# A Nanobody at an Acidic Patch of L-Rhamnose Mutarotase

The surface covered by this nanobody consisted of a short loop, the helix that followed it and part of a second helix. Glutamates and arginines lay there among proline, aliphatic and aromatic side chains. The patch belonged to the target, an L-rhamnose mutarotase from Hyphomicrobiales. None of these binders was made or assayed, so all structures and binding effects were computed predictions.

Target sequence: MPRHAWVLEVRPGFEDEYKRRHDEIWPELVEEIRRAGQRNYAVFRHGLTLFGTFECDDIEKVYAVMKDSEVFKRWGAFNANIMKAEINPETGYPYLLPKAWELEG

Starting nanobody sequence: QVQLQESGGGLVEAGGSLRLSCLGSGLELSPYGQGWFRQAPGKEREFVASISAYGDITNYADSVKGRFTISRDNAKNTVYLQMSSLKPEDTAVYYCAGSFRGKDLVWGQGTQVTVSS

Residues were numbered sequentially along each chain, without an antibody numbering scheme. In the starting model, the binder's framework residue F37 rested on target P27, E28 and E31, its F47 lay against target E28, and its R45 formed a salt bridge with target E31. The binder's CDR2 reached target E24, E28, R74 and F78, while CDR3 covered target P27, V30, E31 and R34. Each mutant was built from, and compared with, the best design so far, called the incumbent.

## 1. S50Y

The CDR2 replacement S50Y was predicted to weaken binding, and the starting design remained the incumbent. The serine had formed a hydrogen bond with target E28, whereas the mutant could not be placed reliably. Tyrosine also has a hydroxyl, but its ring probably carried that group too far out to serve the same partner.

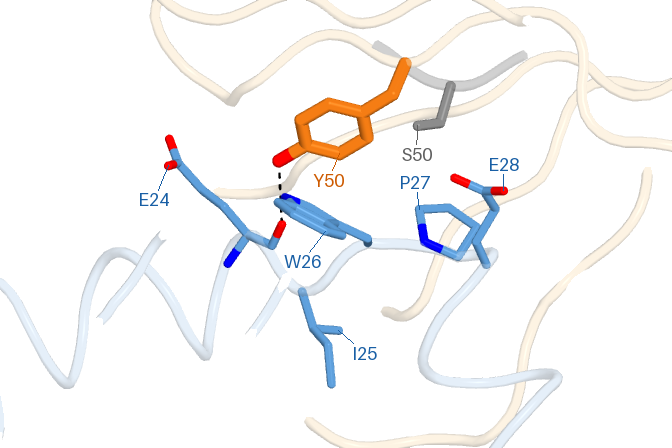
S50Y is shown with the old side chain in gray, the new one in orange, and target E24, I25, W26, P27 and E28 in blue. These views use one predicted model apiece and draw its polar contacts as dashes; the text goes by what most predictions agree on, which may be fewer bonds.

## 2. L105K

In CDR3, L105K was predicted to weaken binding greatly and was discarded. Leucine had lain against target P27, V30 and E31, and no dependable arrangement emerged with lysine. The nearby glutamate apparently could not repay the cost of bringing a charge onto the nonpolar proline and valine.

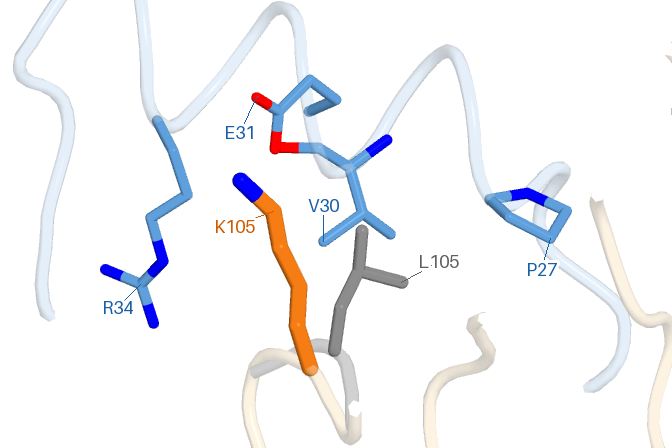
The L105K mutant is laid onto the earlier design's pose, beside target P27, V30, E31 and R34.

## 3. S99E

A large weakening of binding was predicted for S99E, also in CDR3, so serine stayed. It had only grazed target I25 and V30, and glutamate left the binder's position uncertain. A carboxylate is costly to strip of water, and these hydrocarbon side chains probably offered nothing in return.

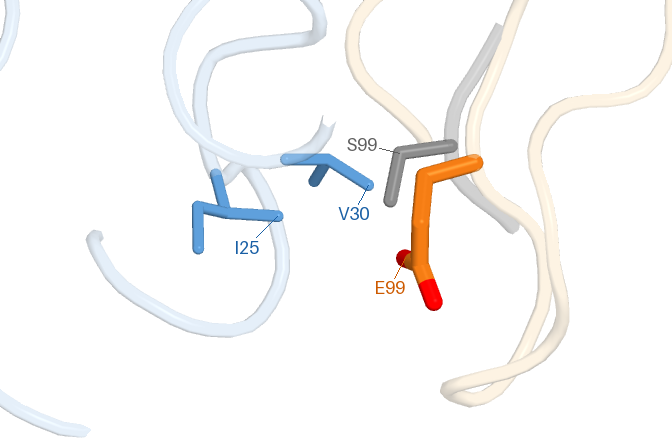
S99E appears with target I25 and V30.

## 4. Y32N

The CDR1 replacement Y32N was predicted to strengthen binding, and this mutant became the incumbent. Tyrosine and asparagine both made only marginal contact with target D23, but binder S50 now settled against target P27. The benefit may have been indirect, with removal of the bulky ring letting neighboring parts of the binder seat more closely.

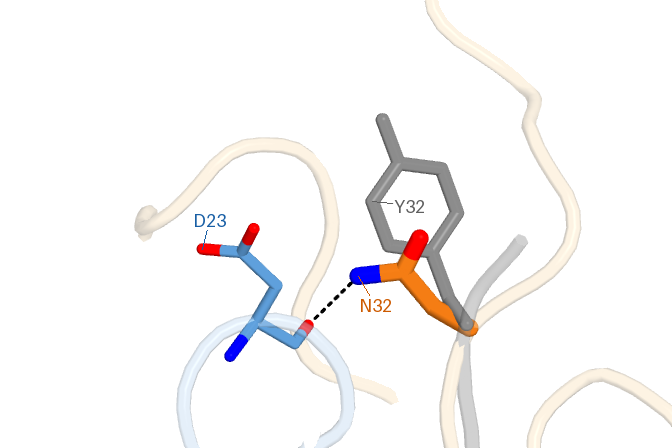
Y32N is shown beside target D23.

## 5. G35T

G35T, in CDR1, was predicted to weaken binding sharply and was not kept. Glycine had scarcely reached target P27, while threonine pressed against target P27 and E28 and formed a hydrogen bond with the latter. Elsewhere, binder S50, D104 and L105 lost their packing against target P27, R34 and E31, respectively. The added side chain seemed to act as a wedge, gaining local contact at the expense of the wider fit.

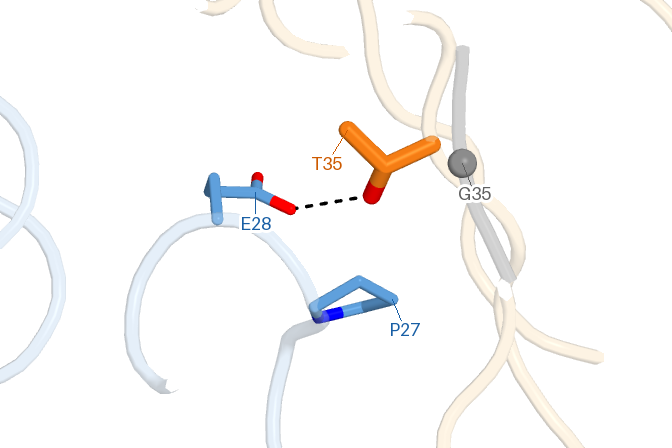
G35T is drawn with target P27 and E28.

## 6. S99W

With S99W, binding was predicted to weaken greatly, and the incumbent stood. Tryptophan turned the serine's faint contact with target I25 and V30 into packing and also reached target D23, but binder S50 lost its packing on target P27. The large indole may have propped the surfaces apart even though its nonpolar character suited the isoleucine and valine.

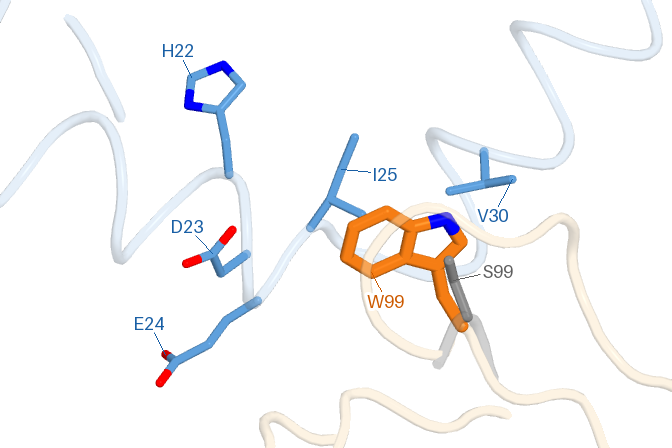
S99W appears among target H22, D23, E24, I25 and V30.

## 7. N59I

The CDR2 mutant N59I was predicted to weaken binding severely and was dropped. Binder N59 had begun with hydrogen bonds to target E28 and R74, though in the incumbent it rested on target W26. Isoleucine yielded no trustworthy complex. A branched hydrocarbon was perhaps a poor substitute for a flat, polar amide so near charged groups.

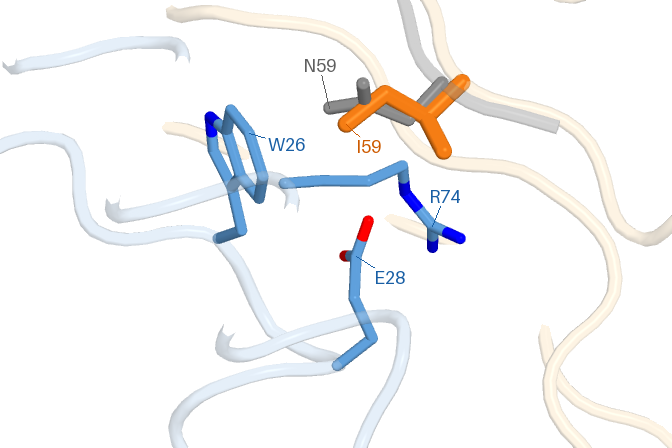
N59I is shown with target W26, E28 and R74.

## 8. G33L

For G33L in CDR1, the prediction was much weaker binding, and glycine was retained. It had been in glancing contact with target E24, I25 and P27. With leucine the binder found no well-defined position, suggesting that the gap over the target loop was too narrow for so large a nonpolar group.

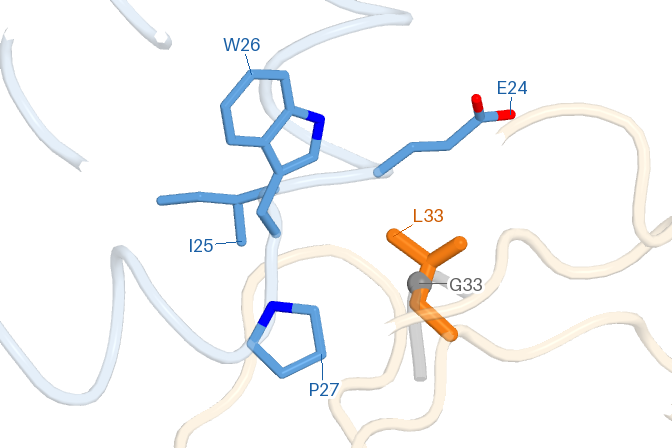
G33L is drawn beside target E24, I25, W26 and P27.

## 9. G33S

At the same position, G33S was predicted to strengthen binding and joined Y32N in the incumbent. Where glycine had merely skimmed the loop, serine formed a hydrogen bond to the backbone of target E24. Taken with the leucine result, this suggested room for a small side chain able to pair with exposed main-chain groups.

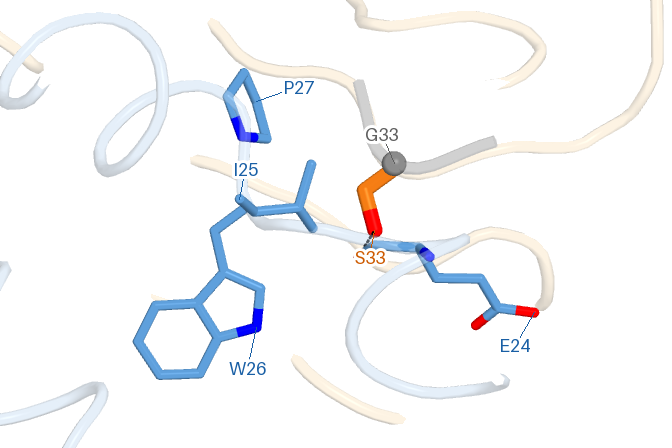
G33S is drawn beside target E24, I25, W26 and P27.

## 10. N32K

N32K left predicted binding essentially unchanged, so asparagine stayed. Both residues only brushed target D23 and E24, and lysine formed no salt bridge with either, although binder S33 gained a hydrogen bond to target E24. That two different polar residues served equally well suggested that the earlier gain here came mainly from losing tyrosine.

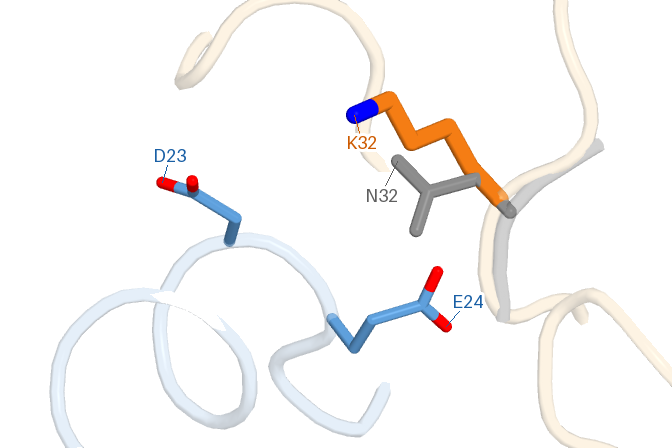
N32K appears with target D23 and E24.

## 11. L105Y

The replacement L105Y was predicted to weaken binding and was set aside. Tyrosine preserved the leucine's packing on target P27 and V30 and added a hydrogen bond to the P27 backbone. However, it no longer lay against target E31, and binder D104 lost its salt bridge with target R34. Accommodating the ring probably cost more than the new bond returned.

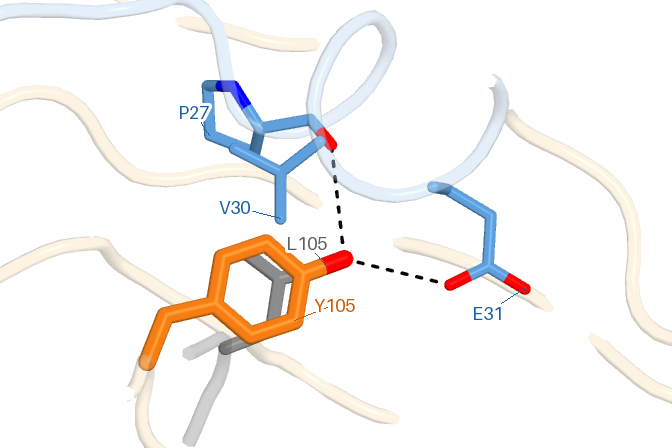
L105Y is shown against target P27, V30 and E31.

## 12. R101P

Binding was predicted to weaken markedly with R101P in CDR3, leaving the incumbent in place. The arginine had no persistent partner on the target, so lost contacts did not explain why the mutant lacked a reliable binding mode. Proline restricts the backbone and may have distorted the loop carrying binder D104 and L105.

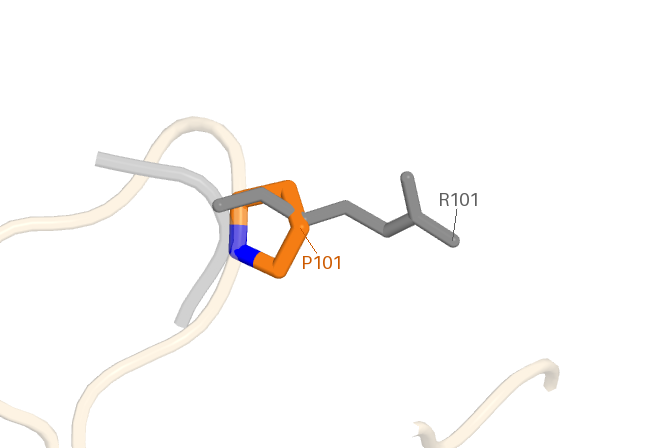
The R101P mutant is laid onto the earlier design's pose, with no target residue close enough to be drawn.

## 13. L105E

L105E was predicted to weaken binding greatly, and leucine was again retained. Its fit against target P27, V30 and E31 gave way to an uncertain placement. Repulsion from target E31 may have contributed, but lysine had also fared very poorly, so the simpler inference was that this site disfavored charge of either sign. Uncharged tyrosine had done less harm.

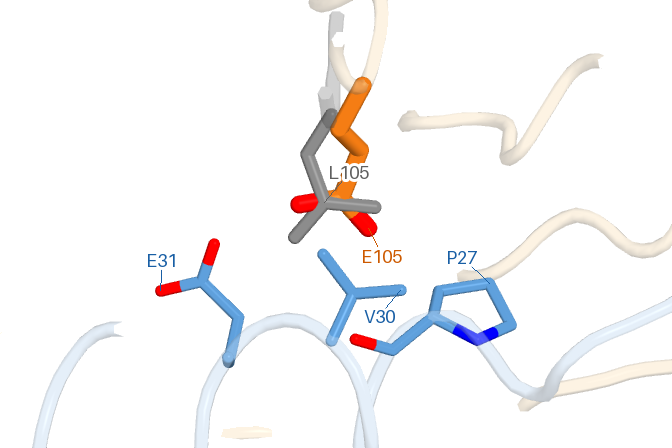
L105E is shown against target P27, V30 and E31.

## 14. G55S

In CDR2, G55S was predicted to strengthen binding and was carried forward with Y32N and G33S. Glycine had made no lasting contact, whereas serine formed a hydrogen bond with target E24. Neighboring binder Y54 also gained packing and a backbone hydrogen bond with that glutamate. The small hydroxyl side chain appeared to help organize this turn around the acidic residue.

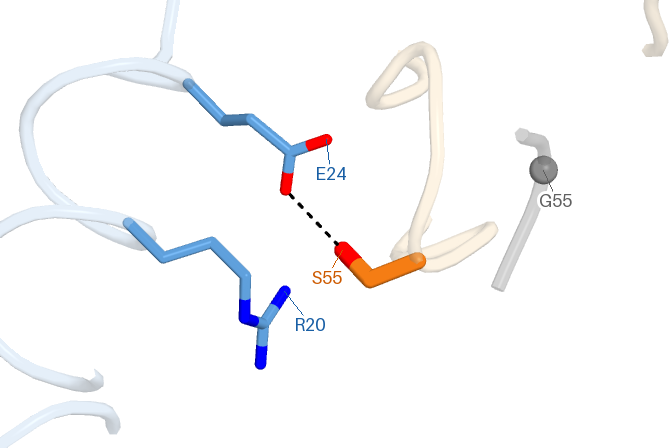
G55S is shown near target R20 and E24, with the old binder laid onto the new pose.

## 15. I57T

Little change in binding was predicted for the CDR2 replacement I57T, and it was not adopted. Threonine leaned on target F78 as isoleucine had, plausibly because both branch near the backbone and present a methyl group. A salt bridge appeared between binder R101 and target D23 without bringing a net advantage.

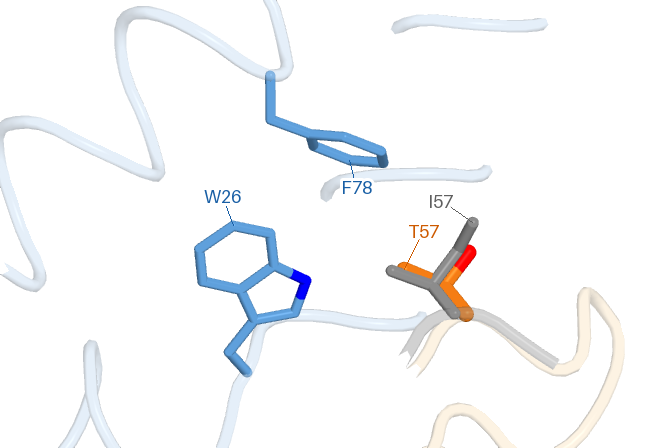
I57T appears with target W26 and F78.

## 16. A53H

A53H, also in CDR2, was predicted to leave binding about the same, so alanine remained. In these models, both side chains lay at the fringe of target E24. Binder S33 switched its hydrogen bond from the backbone of target E24 to that of I25, binder N32 gained packing on target E24, and binder R101 approached the like charge of target K19. These gains and losses may have cancelled.

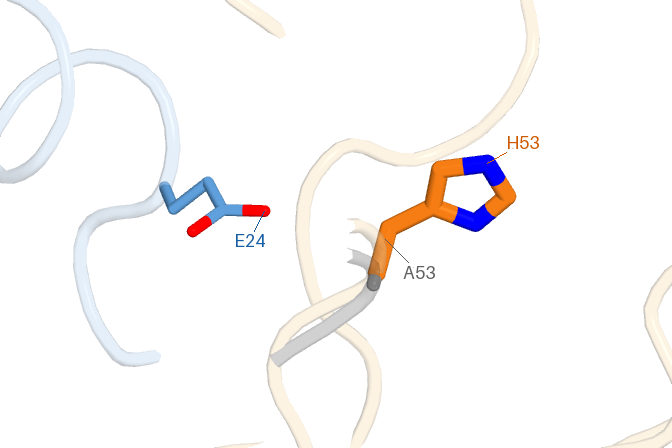
A53H is drawn beside target E24.

## 17. Q34R, S52T and S99V

Together, the binder replacements Q34R, S52T and S99V were predicted to strengthen binding, and all three entered the incumbent. Binder position 34 in CDR1 stayed in slight contact with target P27, and position 52 in CDR2 continued to rest on target E24. Valine at binder position 99 fitted against target I25, P27 and V30, which serine had only grazed. Binder S33 added a hydrogen bond to the backbone of target I25, while binder Y54 lost its packing on target E24.

A compact hydrocarbon plausibly suited a site where glutamate and tryptophan had fared badly. None of the three replacements was tried alone, however, so the credit belonged to the set.

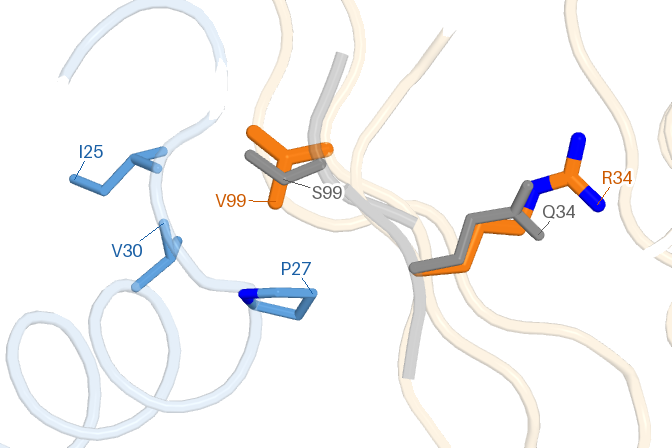
S99V and Q34R are shown with target I25, P27 and V30.

## The resulting design

This last mutant was the best overall. It carried Y32N, G33S, Q34R, S52T, G55S and S99V, had a confidently modelled interface, and was predicted to bind far more strongly than the starting nanobody.

Final nanobody sequence: QVQLQESGGGLVEAGGSLRLSCLGSGLELSPNSRGWFRQAPGKEREFVASITAYSDITNYADSVKGRFTISRDNAKNTVYLQMSSLKPEDTAVYYCAGVFRGKDLVWGQGTQVTVSS

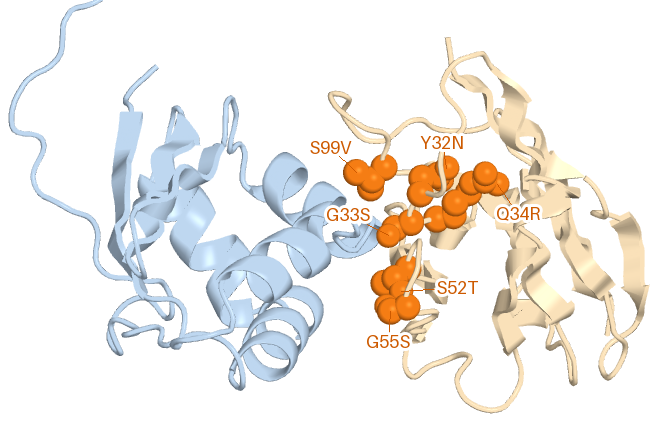
The whole final complex is shown with the target in pale blue, the binder in pale orange and the side chains that differ from the start as orange spheres.

## What the target wanted from a binder

The predictions favored moderately sized nonpolar side chains over target I25, P27 and V30, supplied by binder V99 and L105 alongside the framework ring of F37. Along the target loop they favored small hydroxyl residues: binder S33 bonded to the backbone of target E24 and I25, and binder S55 to target E24. Binder S50 played a similar part at target E28, which binder F47 also covered.

Around this center, the best model paired binder R45, D62 and D104 in salt bridges with target E31, R74 and R34, respectively, although those binder positions were never varied. Asparagine was preferred to isoleucine at binder position 59, beside target W26, and a polar, nonaromatic residue was favored at binder position 32. Binder positions 53 and 57 tolerated the alternatives tried.

Within the binder, the predictions argued against charge or large rings at positions 99 and 105, bulk at 33 and 50, threonine in place of G35, and proline at 101. They favored new contacts that left the surrounding fit largely intact.